Biochemist: What is the target, and where does the binder sit?

Structural biologist: It is a calponin-homology (CH) domain-containing protein from Hexacorallia, possibly just one domain of it. The binder lays its strands across helices and loops rich in leucine, with acidic residues nearby. All structures and binding effects here are computed, not measured.

Biochemist: The target sequence is: MDDCRVHGLKHDSVLKGQEALLEWCKQKTTGYKDVRVINMTDSWRDGLAFCALIHKFRPDLINFDDLTKDDPQKNVSLAFTAAEELGIPALLDVGDVVDTIPDELAMLTYVSQFYHRFKDQDTEHDNHPETKKKLRYMLDILCDEESRRKLNF

The starting 70-residue minibinder is: QSVYEIAERIFRRNFPNATIEKRGRHIYAYLAERNLEARFLRSRRLSDGRTRFYFALLENGFLPLKEIIV

Predicted complex (target, then binder):
Amino acid sequence: MDDCRVHGLKHDSVLKGQEALLEWCKQKTTGYKDVRVINMTDSWRDGLAFCALIHKFRPDLINFDDLTKDDPQKNVSLAFTAAEELGIPALLDVGDVVDTIPDELAMLTYVSQFYHRFKDQDTEHDNHPETKKKLRYMLDILCDEESRRKLNF
Amino acid sequence: QSVYEIAERIFRRNFPNATIEKRGRHIYAYLAERNLEARFLRSRRLSDGRTRFYFALLENGFLPLKEIIV
Repeated sequence: MDDCRVHGLKHDSVLKGQEALLEWCKQKTTGYKDVRVINMTDSWRDGLAFCALIHKFRPDLINFDDLTKDDPQKNVSLAFTAAEELGIPALLDVGDVVDTIPDELAMLTYVSQFYHRFKDQDTEHDNHPETKKKLRYMLDILCDEESRRKLNF
Repeated sequence: QSVYEIAERIFRRNFPNATIEKRGRHIYAYLAERNLEARFLRSRRLSDGRTRFYFALLENGFLPLKEIIV
């Protein structure tokens, strides 16, 4: 039997959930100039992907056409301020994204809060309705609120 | 007492068997019995003098965010 099938049902679900978040980000940032989301770390360091993601759902908060990749501190600061206004927790400092290679788990967690915030506002006309249903299912597993209650903090 | 010391105590209270280490800006925690990874991300001072601590966790495909106010 393939190793992937023996370990991978649970392991594949974890990978597919994280890959689903990345895919969601790619879809929502399609068409934004200079935005190419291919990972949860380096792709976000110039701040344009954050701004694009916010602009996609709240174009009133971000004037994307005024932004350039040449000022990442400004872009990230603008996005984090707008995100906080939207109720997304301020989990990272600007320097955590711009000044170093961002921690992948921290980025996954922060970006997952964008999905959680926007998922019910996602105006969909995906080319593939079944693909959207799978994507939503995997993201809901990744961001399961019932598991958030299980931690005894 | 530093924010890192407080965050470490929060981890040990909730995951007494976790391996904990500080790397750069974050505290990393791993609990082998649950295959759980965790980070202390940052803290923020609130206007009333309390401090909010943010933790990232990954356990078996769940990516919960946890907030603690102290």

What happens with binder mutations Arg44 to Ile and Lys66 to Asp?

Structural biologist: The variant scores below the start. Originally, Arg44 forms a salt bridge with target Glu84, and Lys66 touches target Leu151. Losing positive charge may matter, but the variant cannot be placed reliably.

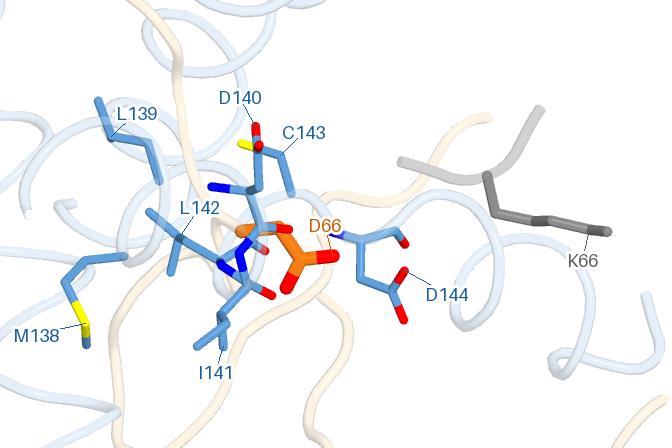
Lys66 to Asp, overlaid on the earlier pose near target Asp140 to Asp144, with the old side chain gray, the new orange and target residues blue. Here and below, any dashes link polar atoms that lie close in one sampled model; the discussion ignores those that don't recur across predictions.

Biochemist: And Arg34 to His with Leu41 to Ile?

Structural biologist: They are predicted to weaken binding. Loop residue Arg34 has no stable contact, while Leu41, on strand 3, meets target Leu91 and Ala106. Isoleucine's branching may fit poorly, though the new pose is uncertain and either mutation could be responsible.

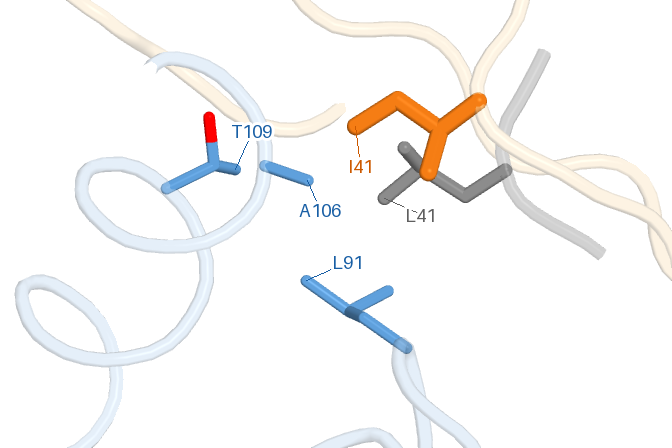
Leu41 to Ile beside target Leu91, Ala106 and Thr109.

Biochemist: Tyr54 to Met with Gly61 to Val?

Structural biologist: That scores far below the start, with no dependable pose. Tyr54, on strand 4, covers target Pro89 and Leu91, and Gly61 grazes target Val14. The cost could come from losing the ring or restricting the glycine's loop.

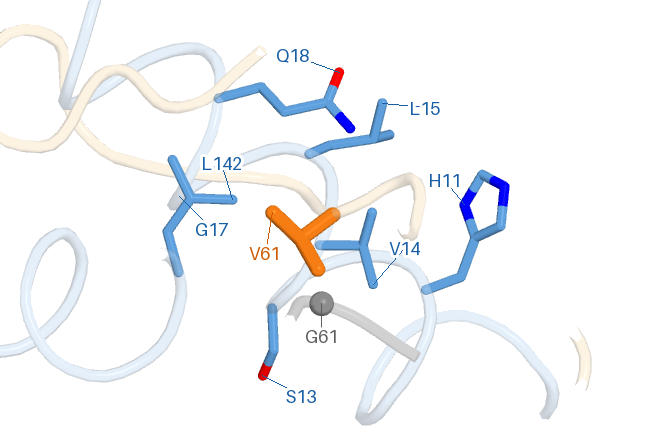
Gly61 to Val, overlaid on the earlier pose near target Ser13, Val14 and Leu142.

Biochemist: What about Ser43 to Ala?

Structural biologist: Predicted binding is essentially unchanged. Neither side chain at this strand 3 position steadily touches the target.

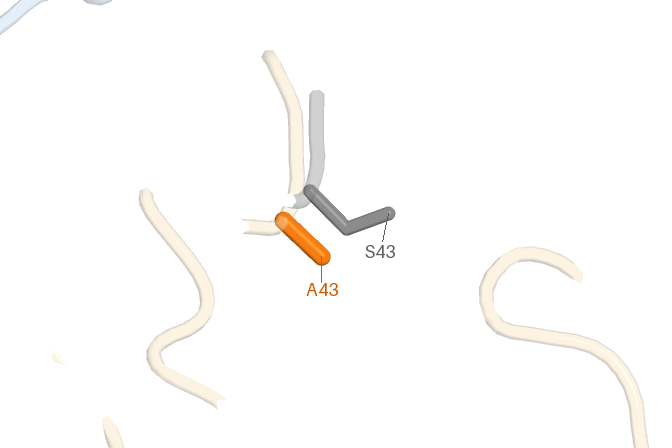
Ser43 to Ala, with no target residue close enough to draw.

Biochemist: Ala56 to Pro with Leu58 to Met?

Structural biologist: The pair scores about level with the start. These strand 4 positions still meet target Thr109 and Leu105, respectively, although hydrogen bonds rearrange elsewhere.

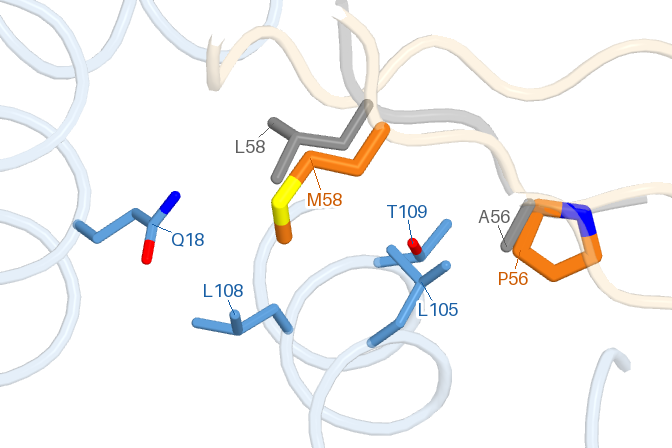
Ala56 to Pro and Leu58 to Met near target Leu105 and Thr109.

Biochemist: Leu65 to Gly with Lys66 to Arg?

Structural biologist: This is expected to be a much weaker binder. Leu65, on strand 5, rests against target Pro89, Leu91 and Thr109. Deleting that side chain seems costlier than exchanging two positive residues, but no reliable pose confirms it.

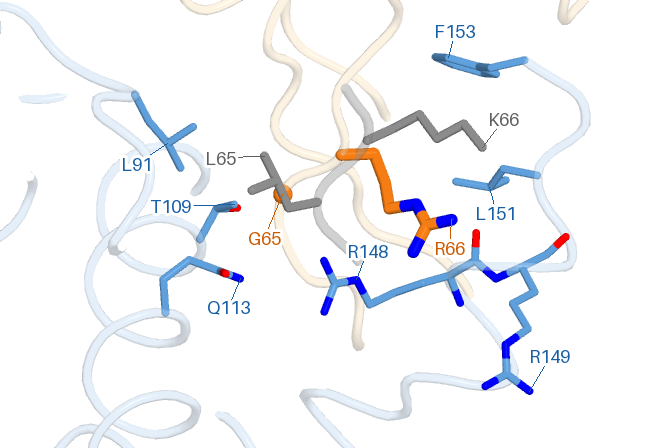
Leu65 to Gly and Lys66 to Arg, overlaid on the earlier pose near target Leu91, Thr109 and Leu151.

Biochemist: How does His26 to Arg fare?

Structural biologist: It scores about the same. His26, on strand 2, only brushes target Asp103, whereas arginine forms a salt bridge with target Asp96. Binder Tyr28 loses its hydrogen bond to Asp103, perhaps cancelling the gain.

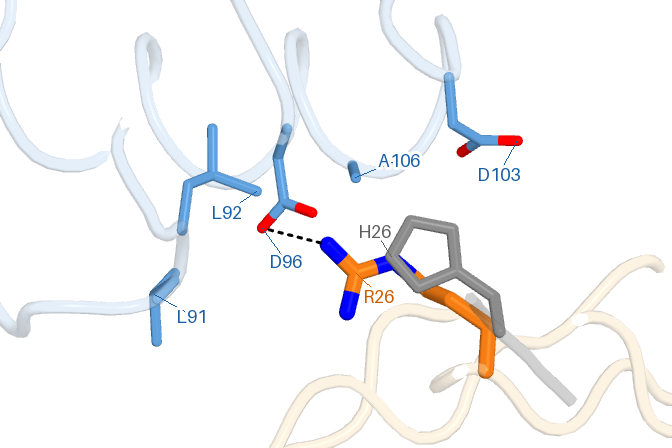
His26 to Arg near target Asp96 and Asp103.

Biochemist: And Arg13 to Glu?

Structural biologist: It is predicted to strengthen binding, giving the best design so far. Arg13, on helix 1, skims target Phe153; glutamate makes no lasting contact. The pose shifts and binder Leu57 reaches Phe153, but the contacts don't clearly explain the gain.

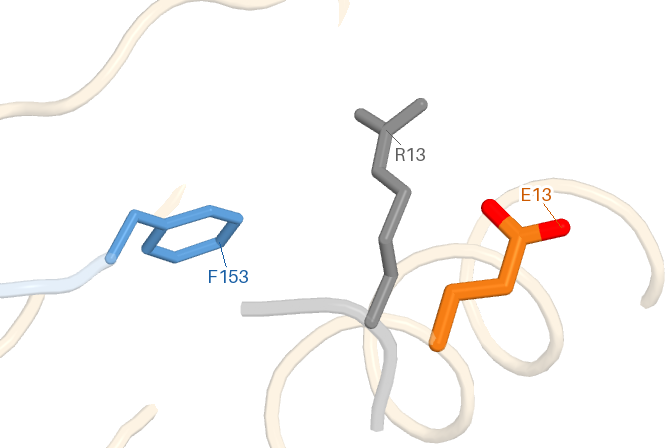
Arg13 to Glu near target Phe153.

Biochemist: With Glu13 kept, what about Ala56 to Thr and Lys66 to Glu?

Structural biologist: The variant underperforms in silico. Threonine adds a hydrogen bond to target Thr109, while position 66 trades target Phe153 for Arg148. The pose shifts and binder Asn14 also leaves Phe153, which may outweigh the new bond.

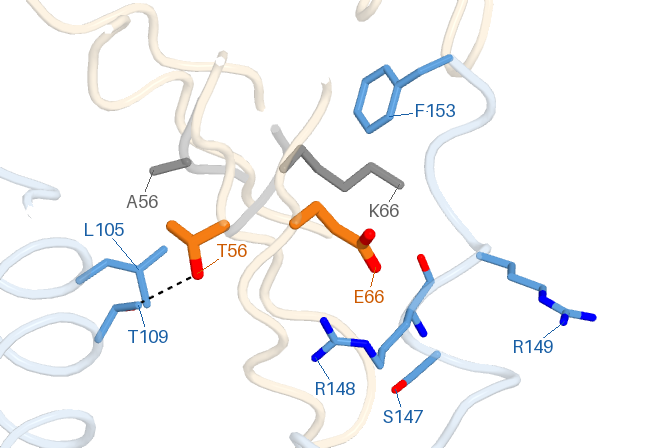
Ala56 to Thr and Lys66 to Glu near target Thr109, Arg148 and Phe153.

Biochemist: Leu58 to Ile?

Structural biologist: That is predicted to diminish binding. Both isomers touch target Leu105, so the cause is unclear, though binder Arg25 loses contact with target Asp93.

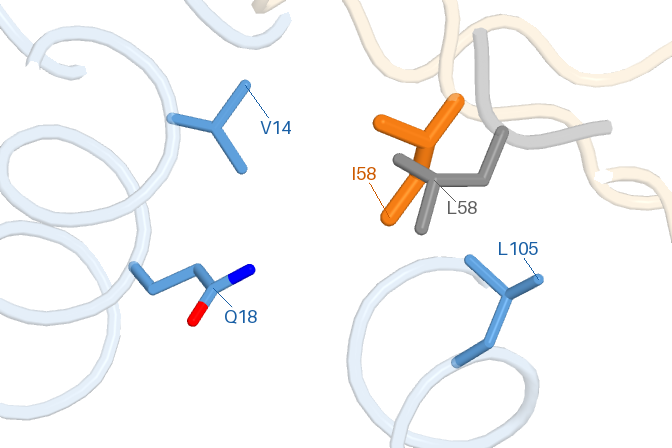
Leu58 to Ile near target Val14 and Leu105.

Biochemist: What does Arg25 to Ala do?

Structural biologist: It scores below the best design so far. This loop arginine lies against target Asp93 and pairs with Asp96. Alanine does neither, suggesting that a long, positive side chain suits this acidic patch.

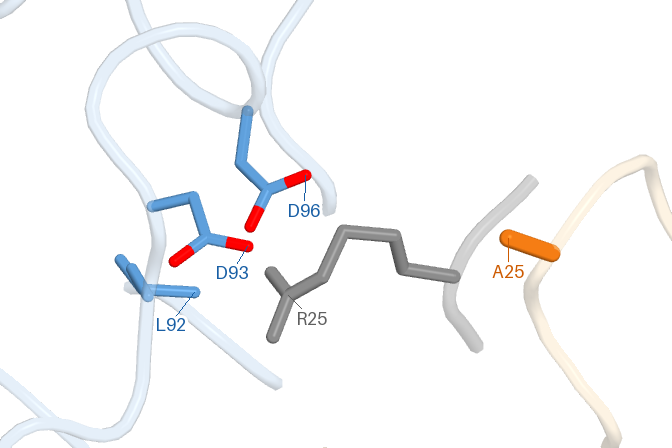
Arg25 to Ala near target Asp93 and Asp96.

Biochemist: Phe15 to Met?

Structural biologist: A weaker binder is expected. Either loop residue meets target Phe153, but a ring may fit it better. Binder Arg25, Tyr28 and Arg39 also lose some packing.

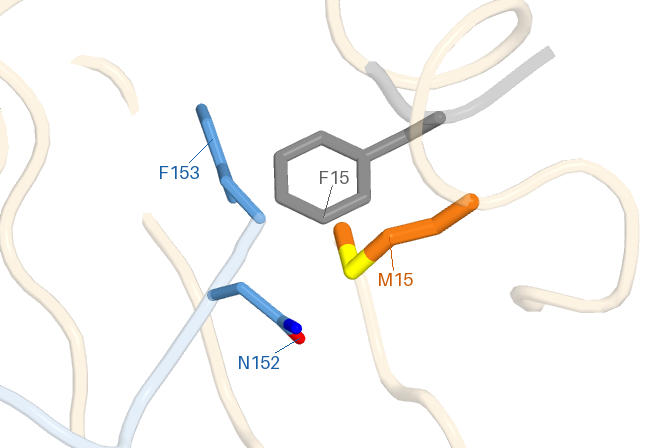
Phe15 to Met near target Asn152 and Phe153.

Biochemist: And Leu41 to Gln?

Structural biologist: It is predicted to weaken binding. Glutamine still meets target Leu91 and Ala106, and adds a hydrogen bond to Leu91's backbone. That probably fails to repay the cost of taking a polar amide out of water.

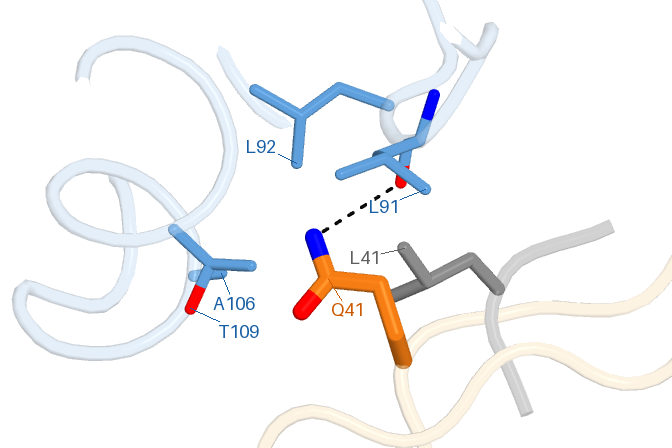
Leu41 to Gln near target Leu91 and Ala106.

Biochemist: Leu58 to Phe?

Structural biologist: This underperforms in silico. The side chain leaves target Leu105 for Leu9 and Val14, so the ring may be too bulky for leucine's place.

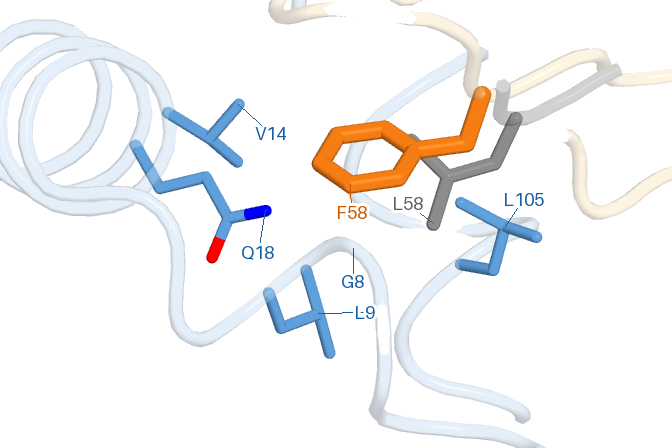
Leu58 to Phe near target Leu9, Val14 and Leu105.

Biochemist: How about Leu65 to Val?

Structural biologist: It is predicted to diminish binding sharply. Valine still touches target Leu91 and Thr109, but presumably fills the space less well. A need for leucine's reach would also fit the glycine variant.

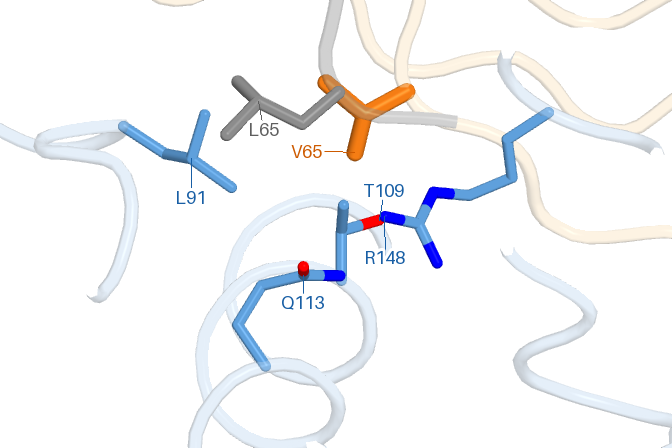
Leu65 to Val near target Leu91 and Thr109.

Biochemist: Leu31 to Asp with Pro64 to Ser?

Structural biologist: The pair scores far above the best design so far, and both are kept. Position 31, on strand 2, has no steady contact either way. On strand 5, Pro64 lies against target Arg148 and Leu151, whereas serine only grazes Thr109 and Ser147. The pose shifts, and binder Lys66 gains a hydrogen bond to the backbone of target Ser147. Removing proline may let the strand settle, but neither mutation is tested alone.

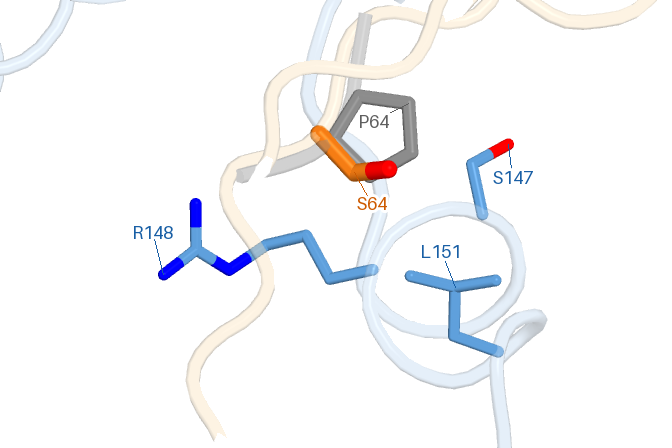
Pro64 to Ser near target Ser147, Arg148 and Leu151.

Biochemist: Leu57 to Ile with Ile68 to Val?

Structural biologist: Together they are predicted to boost binding, and both carry forward. In this pose, neither residue at 57 holds a target contact. Val68, on strand 5, keeps target Phe153 and adds Leu151. That wider hydrophobic contact may help, though the credit cannot be divided.

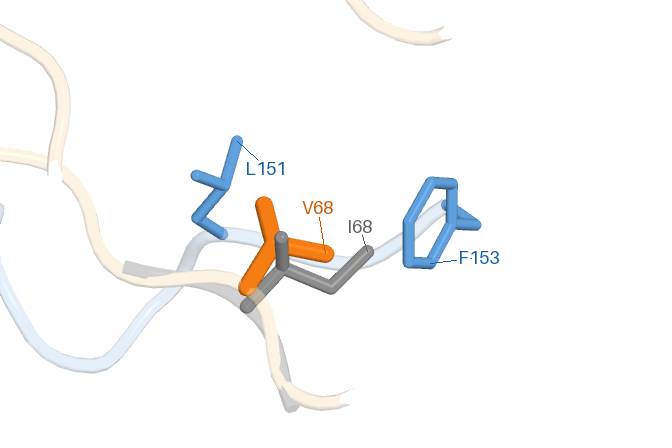
Ile68 to Val near target Leu151 and Phe153, with the old binder overlaid on the new pose.

Biochemist: Glu21 to Trp with Gly61 to Asn?

Structural biologist: They score about level, so neither is kept. Position 21, on strand 1, stays out of the interface. Gly61's backbone hydrogen bond to target Ser13 gives way to asparagine's contact with Val14, apparently an even trade once new bonds elsewhere are included.

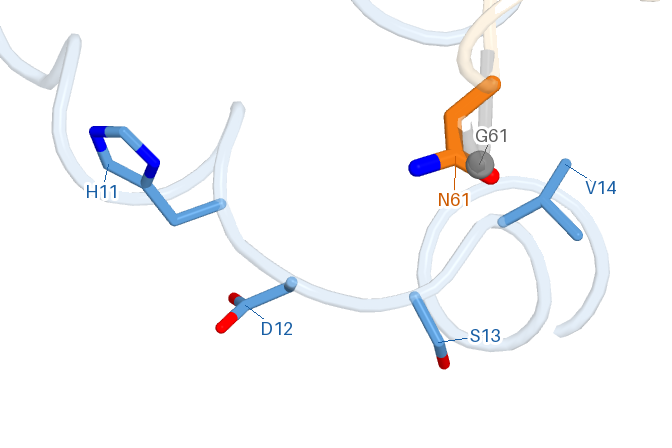
Gly61 to Asn near target Ser13 and Val14.

Biochemist: Which design is best overall?

Structural biologist: The one combining Arg13 to Glu, Leu31 to Asp, Leu57 to Ile, Pro64 to Ser and Ile68 to Val. It scores far above the start, with a confidently predicted interface.

Its sequence is: QSVYEIAERIFRENFPNATIEKRGRHIYAYDAERNLEARFLRSRRLSDGRTRFYFAILENGFLSLKEVIV

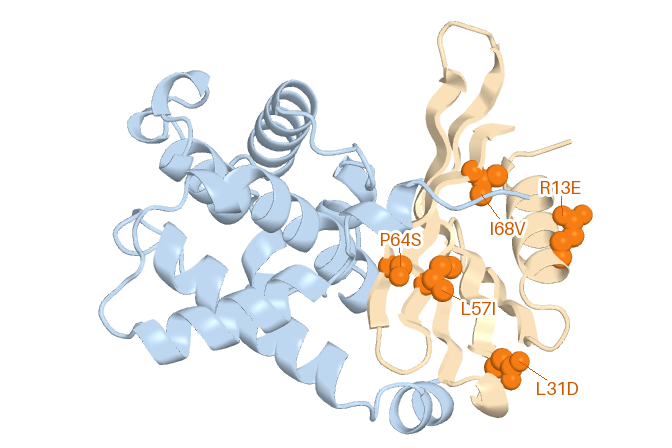
The final complex, with the target pale blue, the binder pale orange and mutated side chains as orange spheres.

Biochemist: So what does this target want from a binder?

Structural biologist: The predictions favor a hydrophobic strand face, with binder Leu41, Tyr54, Leu58, Leu63 and especially Leu65 covering the target's Leu91, Leu105 and Thr109 patch. Around it, binder arginines 25, 39, 42 and 44 pair with target Asp96, Asp103, Asp93 and Glu84, respectively, though only Arg25 is tested alone. Toward the target's C-terminus, they favor Phe15 and Glu13 in the binder, along with Ser64 and Val68, each alongside its partner mutation.

They disfavor shortening binder Leu65, removing Arg25, placing glutamine at 41, or putting isoleucine or phenylalanine at 58. An added hydrogen bond or salt bridge does not guarantee stronger predicted binding; side-chain fit appears to matter more.